Nanobody swaps against an actinomycete cytidine deaminase

The target is cytidine deaminase from Actinomycetes: MPDVDWNMLRGNATQAAAGAYVPYSRFAVGAAALVDDGRVVTGCNVENVSYGLTLCAECAVVCALHSTGGGRLLALACVDGHGSVLMPCGRCRQVLLEHGGSELLIDHPVRPRRLGDLLPDAFGLDDLPRERR

The starting nanobody, numbered sequentially along its chain: QVQLVESGGGLVQAGGSLRLSCAASGFESSDYHMAWYRQAPGKEREWVAAITSDGDKLRYADSVKGRFTISRDNAKNTVYLQMNSLKPEDTAVYYCNVISLSRDGRYGIYWGQGTQVTVSA

Modelled complex:
Amino acid sequence: MPDVDWNMLRGNATQAAAGAYVPYSRFAVGAAALVDDGRVVTGCNVENVSYGLTLCAECAVVCALHSTGGGRLLALACVDGHGSVLMPCGRCRQVLLEHGGSELLIDHPVRPRRLGDLLPDAFGLDDLPRERR
Amino acid sequence: QVQLVESGGGLVQAGGSLRLSCAASGFESSDYHMAWYRQAPGKEREWVAAITSDGDKLRYADSVKGRFTISRDNAKNTVYLQMNSLKPEDTAVYYCNVISLSRDGRYGIYWGQGTQVTVSA
Repeated sequence: MPDVDWNMLRGNATQAAAGAYVPYSRFAVGAAALVDDGRVVTGCNVENVSYGLTLCAECAVVCALHSTGGGRLLALACVDGHGSVLMPCGRCRQVLLEHGGSELLIDHPVRPRRLGDLLPDAFGLDDLPRERR
Repeated sequence: QVQLVESGGGLVQAGGSLRLSCAASGFESSDYHMAWYRQAPGKEREWVAAITSDGDKLRYADSVKGRFTISRDNAKNTVYLQMNSLKPEDTAVYYCNVISLSRDGRYGIYWGQGTQVTVSA
């Protein structure tokens, strides 16, 4: 297991949660991720009155990854507004798979988890025809 | 053995400048990214700046853009952080960070011991 500073990621995620737009649920979520070039990128959830249009913190992290230069995610922590560890929802697990792969480490209350263990048999790039790779 | 040694910290008045250095040794190749982080009292570490192994991409946290400059000298395996227009809120222990990547998807994360920067009002 790589020596990820999970306390640092949780702290950065907690700080990001303070920016959340959550007028409906009042449930702030922040996320922080280590990028392969040494950056830390963050995001928070942004609710919409139509709940199906709500943007999760993990998706905001992926947007920040690419708007600040691209790369690959190595580790991600997701927390509520008090710093308690949350697991990504199923949609966000699929989004993260493309940008970190099955070896992306996801923070967990007990011990870090590989994304591949949280999303077994996931649809991925290897499921597309070869000429599209 | 991988070693990262920071130097160049100290006490400086607001508006002043310091240059930090981080010497890296024990890596099998030069294909590693380098970054600076800092930790203020009572806070967790935060990312400050990063530079890719070839030096092509420089990235800065918003709080330091325009004031800090990261650079590297691959012949010396050293990364630098030039800190200008220092503010009291820049007071922190500054840490060097290396991420080494291999082609098989494995990676290592390495930290220095840190160097103290104190900016007086």

All structures and outcomes here are computed predictions, and none is a laboratory measurement.

1. The starting nanobody is the first template, meaning the best design so far. Its Leu101, in the CDR3 loop, makes no lasting contact with the target. What does the swap L101F do? Prediction: It is advantageous, and this mutant becomes the template. Phe101 rests against the target's Asp36 and Leu74, probably because its broad, flat ring reaches a surface that leucine misses.

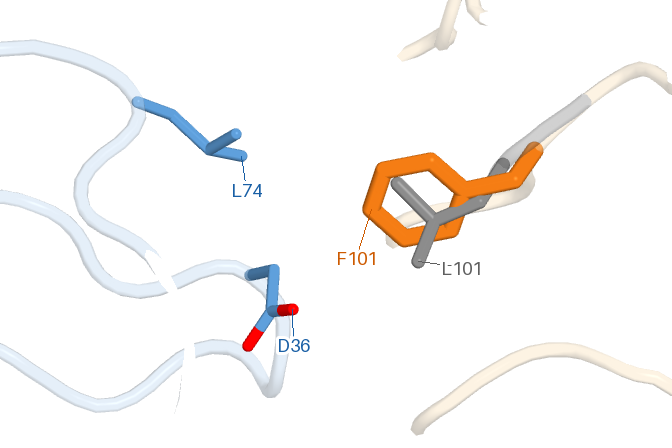
L101F beside the target's Asp36 and Leu74, with the old side chain gray, the new one orange and target residues blue. These views use one predicted model apiece and draw its polar contacts as dashes; the description keeps to bonds found in a majority of the models.

2. The binder's Gly105, also in CDR3, has no regular partner on the target. How does G105D fare? Prediction: The swap is severely damaging, and the mutant cannot be placed reliably on the target. Contacts do not explain this. Glycine allows backbone angles that other residues find costly, so the loop may need it to turn.

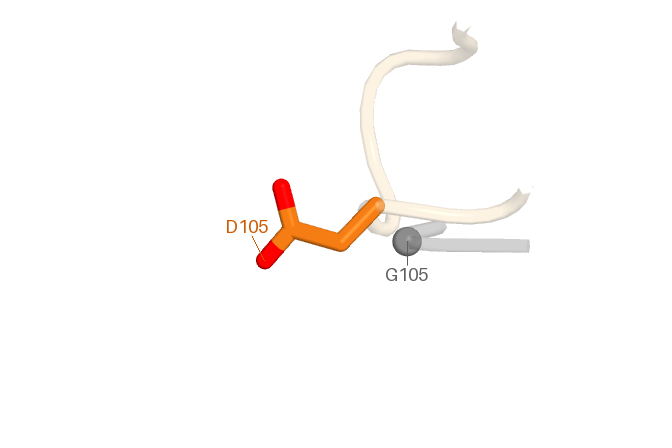
G105D overlaid on the template's pose, with no target residue near enough to draw.

3. In CDR3, Tyr107 lies against the target's Pro2 and Leu74. What follows from enlarging its ring with Y107W? Prediction: This is damaging. Trp107 keeps both partners, adds the target's Val4 and Leu105, and hydrogen bonds to the backbone of its Glu103. However, the binder's Ala35 loses the target's Gly38, and the binder's Ile109 loses Val4. The bulkier ring may gain its contacts by unseating other parts of the nanobody.

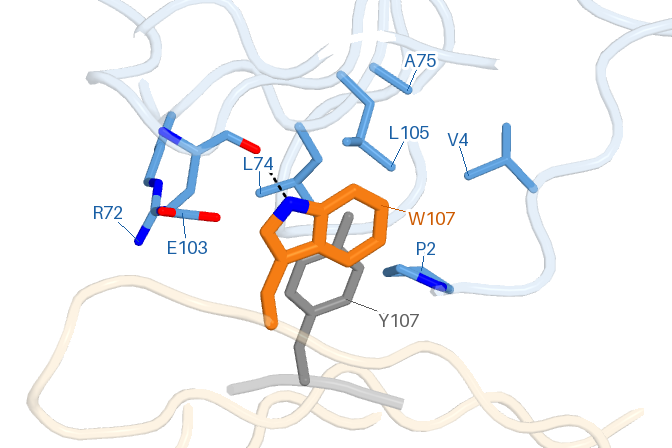
Y107W among target residues including Pro2, Val4, Leu74, Glu103 and Leu105.

4. Suppose the binder's Tyr107, set against the target's Pro2 and Leu74, is given a negative charge through Y107E. What happens? Prediction: Heavy damage results, with no dependable bound arrangement. A carboxylate is costly to remove from water, and these nonpolar partners presumably offer little in return.

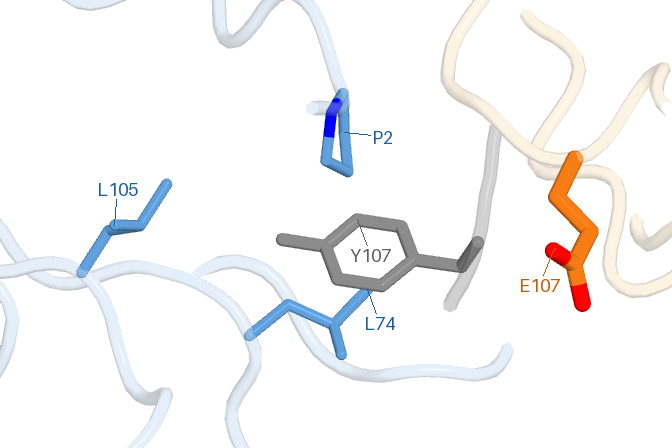
Y107E with the target's Pro2, Leu74 and Leu105.

5. The template's Phe101 touches the target's Asp36 and Leu74. What is the effect of F101N, which puts a small amide there? Prediction: The change is damaging. Asn101 holds on to neither residue. Although an amide could in principle hydrogen bond to an aspartate, it seems to lack the reach and nonpolar surface of the ring.

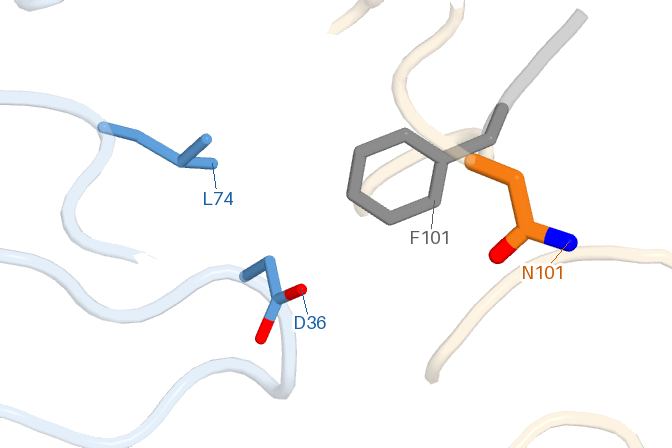
F101N with the target's Asp36 and Leu74.

6. The binder's Gly108 sits in CDR3 without any persistent target contact. What comes of G108E? Prediction: The mutant comes out as advantageous and takes over as the template, which now carries Phe101 and Glu108. Glu108 makes no lasting contact either, so the gain has no direct explanation at the interface. Replacing a flexible glycine might steady the loop between the binder's Tyr107 and Ile109.

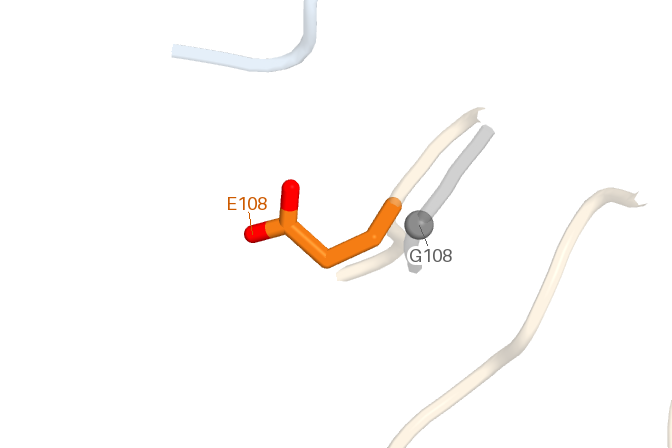
G108E, with no target residue within drawing range.

7. Over in the binder's CDR2, Asp56 has no consistent contact with the target. What does removing its charge with D56S do? Prediction: The swap is tolerated, leaving the design about level, and the template keeps Asp56. Ser56 also stays free of the target, which is probably why either polar side chain will serve.

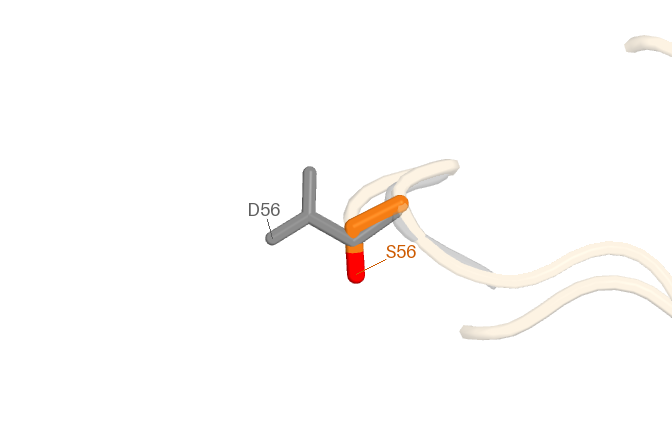
D56S, with no target residue close enough to show.

8. Ile109 in CDR3 nestles against Pro2 and Val4 at the target's N-terminus. How does the similarly sized but polar residue of I109N perform? Prediction: It is strongly damaging, and the nanobody's position on the target becomes uncertain. Proline and valine side chains offer an amide no hydrogen bonds, so the likely cost is the loss of a hydrophobic fit.

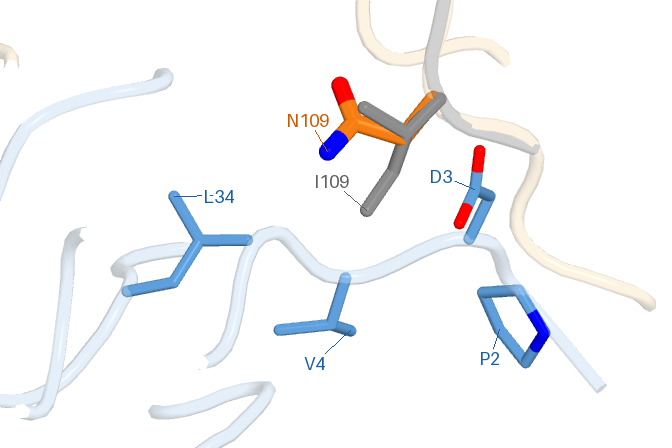
I109N superimposed on the template's pose, near the target's Pro2, Asp3, Val4 and Leu34.

9. The target's Asp3 lies between Pro2 and Val4, the partners of the binder's Ile109. What happens when I109R brings a positive charge to this spot? Prediction: The damage is again large, and no trustworthy complex emerges. Any attraction to Asp3 apparently fails to make up for the isoleucine. Together with the asparagine mutant, this suggests that the site favors a nonpolar side chain.

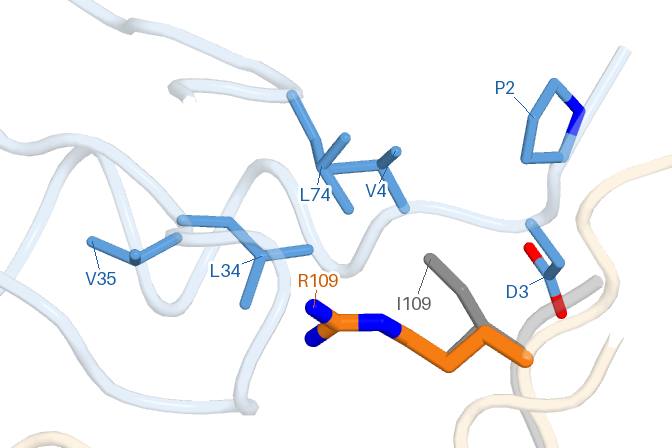
I109R laid over the template's pose, near target residues including Pro2, Asp3, Val4 and Leu34.

10. The binder's Phe101 contacts the target's acidic Asp36 as well as its Leu74. How does F101R turn out? Prediction: Arginine is damaging here. It forms no lasting salt bridge or other target contact. The binder's Tyr107 picks up the target's Asp36 but gives up Pro2 and a hydrogen bond to the Leu74 backbone, while the binder's Ile109 gains the target's Asp3. The phenylalanine ring may therefore help position its loop neighbors.

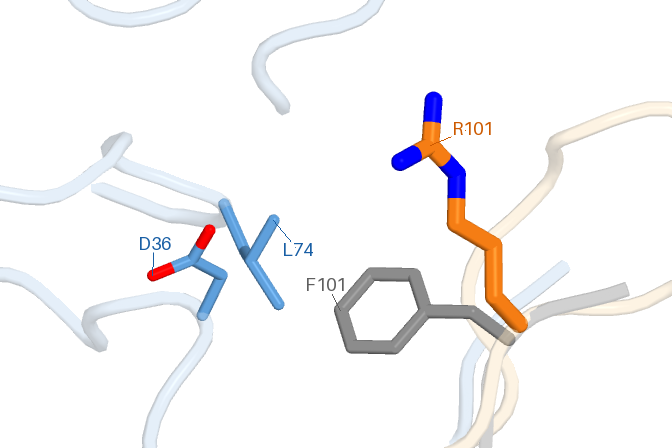
F101R with the target's Asp36 and Leu74.

11. F101L restores the original leucine in place of the ring that touches the target's Asp36 and Leu74. What does that do now that the binder has Glu108? Prediction: The reversal is very damaging. Leu101 fails to engage the target, and the binder's Tyr107 and Ile109 change partners just as they do in the arginine mutant. Hydrophobicity alone seems insufficient at 101, and Glu108 does not cover for the missing ring.

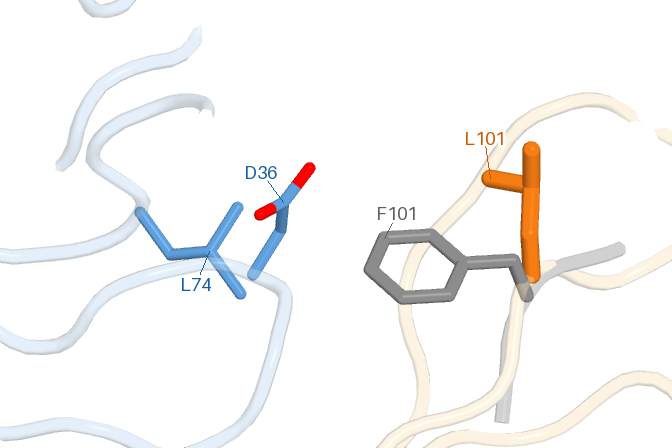
F101L with the target's Asp36 and Leu74.

12. At the base of CDR3, Asn97 only grazes the target's Gly38. What is the result of lengthening it with N97K? Prediction: A sharply damaging one, as the mutant has no reliable placement on the target. The faint original contact explains little. A long, charged lysine may simply not fit near the target's Leu34 and Gly38.

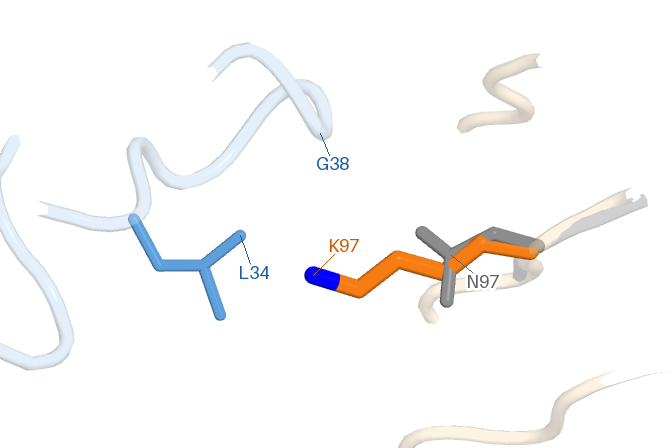
N97K set onto the template's pose, next to the target's Leu34 and Gly38.

13. In the current template, Tyr107 leans on the target's Pro2 and Leu74 and hydrogen bonds to the Leu74 backbone. What about Y107S, which keeps a hydroxyl but drops the ring? Prediction: This proves highly damaging. Ser107 still touches Leu74, but Pro2 and the hydrogen bond are lost. The binder's Phe101 also loses Leu74 and its Ile109 loses the target's Val4, though its Ile99 gains the target's Asp36. The tyrosine ring appears to support the packing around it.

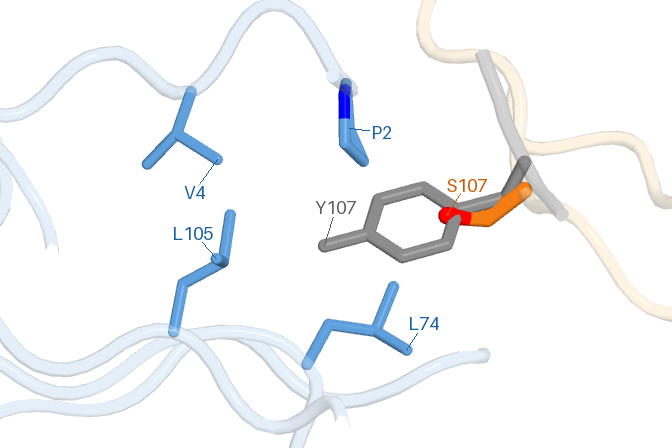
Y107S with the target's Pro2, Val4, Leu74 and Leu105.

14. The binder's Ile99, in CDR3, sits against the target's Leu34 and Leu74. Where does I99M, another hydrophobic side chain, lead? Prediction: To substantial damage. Met99 retains both leucines and also reaches the target's Asp36 and Asp37. In the binder's framework, Glu44 moves from the target's Asn7 and Met8 to its Gly11. The longer, more flexible methionine may shift the whole nanobody, while compact, branched isoleucine seats it better.

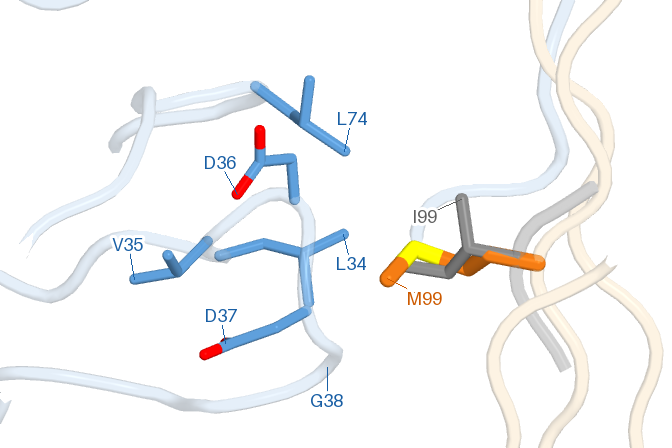
I99M among target residues including Leu34, Asp36, Asp37 and Leu74.

15. Arg59 in the binder's CDR2 lies along the target's Arg39, bringing like charges close, and hydrogen bonds to the backbone of the target's Thr68 and Gly69. What happens when R59G removes the side chain? Prediction: The removal is seriously damaging. Gly59 keeps none of these contacts. The packing and hydrogen bonds probably outweigh any repulsion, though glycine could also loosen the binder's own backbone.

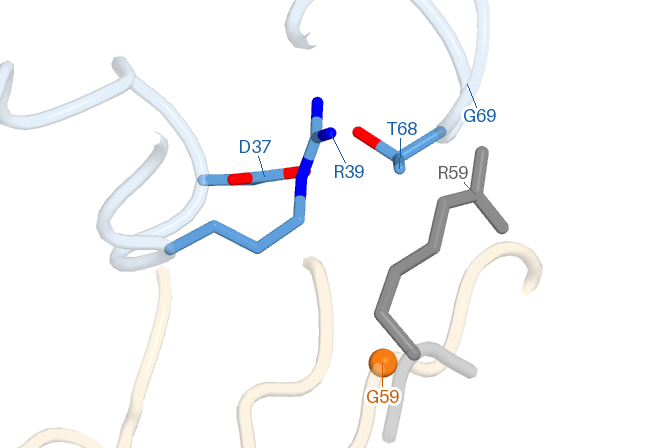
R59G with the target's Asp37, Arg39, Thr68 and Gly69.

16. How does a smaller, more polar ring, introduced by Y107H, compare with the binder's Tyr107 and its hold on the target's Pro2 and Leu74? Prediction: Histidine is greatly damaging. It touches Leu74 but loses Pro2 and the backbone hydrogen bond. The target's Asp36 passes from the binder's Phe101 to its Ile99, and the binder's Ile109 gains the target's Asp3. Aromatic character alone seems inadequate without tyrosine's length and hydroxyl.

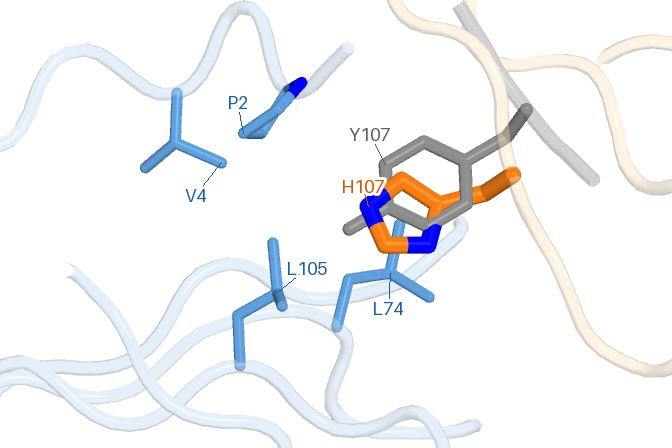
Y107H with the target's Pro2, Val4, Leu74 and Leu105.

17. The binder's Tyr107 both rests on the target's Pro2 and Leu74 and hydrogen bonds to the latter's backbone. What does the amide of Y107N do in its place? Prediction: It is deeply damaging, leaving the bound position in doubt. Asparagine can form hydrogen bonds, but it is probably too short and polar to bridge these residues.

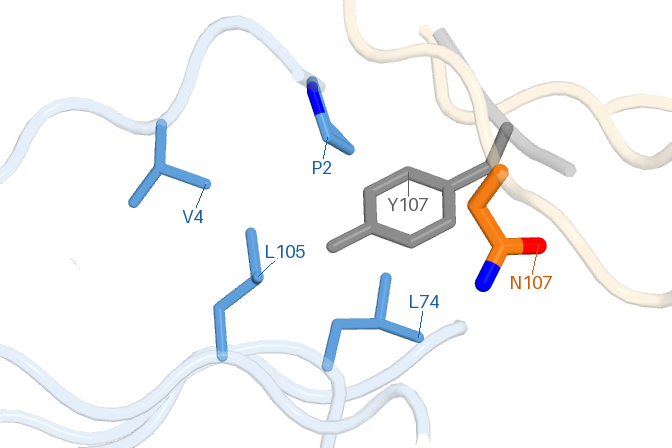
Y107N with the target's Pro2, Val4, Leu74 and Leu105.

The best design is the template from mutant 6, carrying L101F and G108E. It is predicted to be far better than the starting nanobody, and its interface is modelled with confidence.

Its sequence is: QVQLVESGGGLVQAGGSLRLSCAASGFESSDYHMAWYRQAPGKEREWVAAITSDGDKLRYADSVKGRFTISRDNAKNTVYLQMNSLKPEDTAVYYCNVISFSRDGRYEIYWGQGTQVTVSA

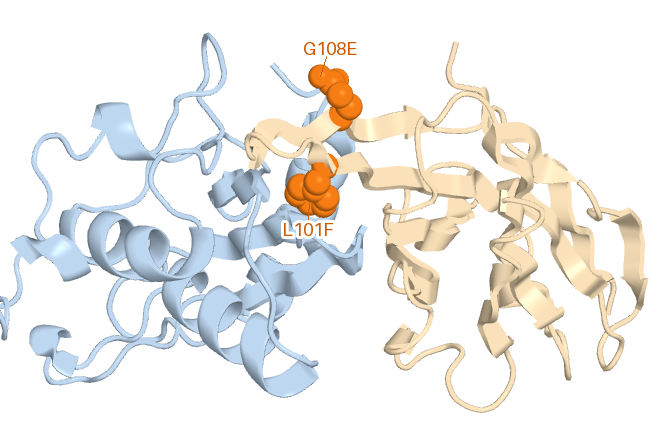
The whole final complex, with the target pale blue, the binder pale orange and the swapped side chains, Phe101 and Glu108, as orange spheres.

For this target, the predictions favor a closely fitted CDR3 over the nonpolar patch formed by the target's Pro2, Val4, Leu34 and Leu74. On the binder, that means compact isoleucines at 99 and 109, phenylalanine at 101 reaching the target's Asp36 and Leu74, and tyrosine at 107 for both packing and a backbone hydrogen bond. They also favor keeping the binder's Arg59, despite its like-charged neighbor. Away from direct contact, glycine is preferred over aspartate at 105 and glutamate over glycine at 108, while 56 accepts aspartate or serine.

The rest of the modelled interface is untested by swaps. The binder's His33 and Ala35 meet the target's Asp37 and Gly38. Its framework Tyr37 and Trp47 cover the target's Met8, Arg39 and Val40, its Glu44 touches the target's Asn7 and Met8, and its Arg45 forms a salt bridge with the target's Asp5.

The predictions argue against small polar or charged side chains at binder positions 101, 107 and 109, even with a target aspartate nearby, and against leucine at 101 or lysine at 97. They also discourage tryptophan at 107 and methionine at 99, which touch more of the target but disturb contacts elsewhere.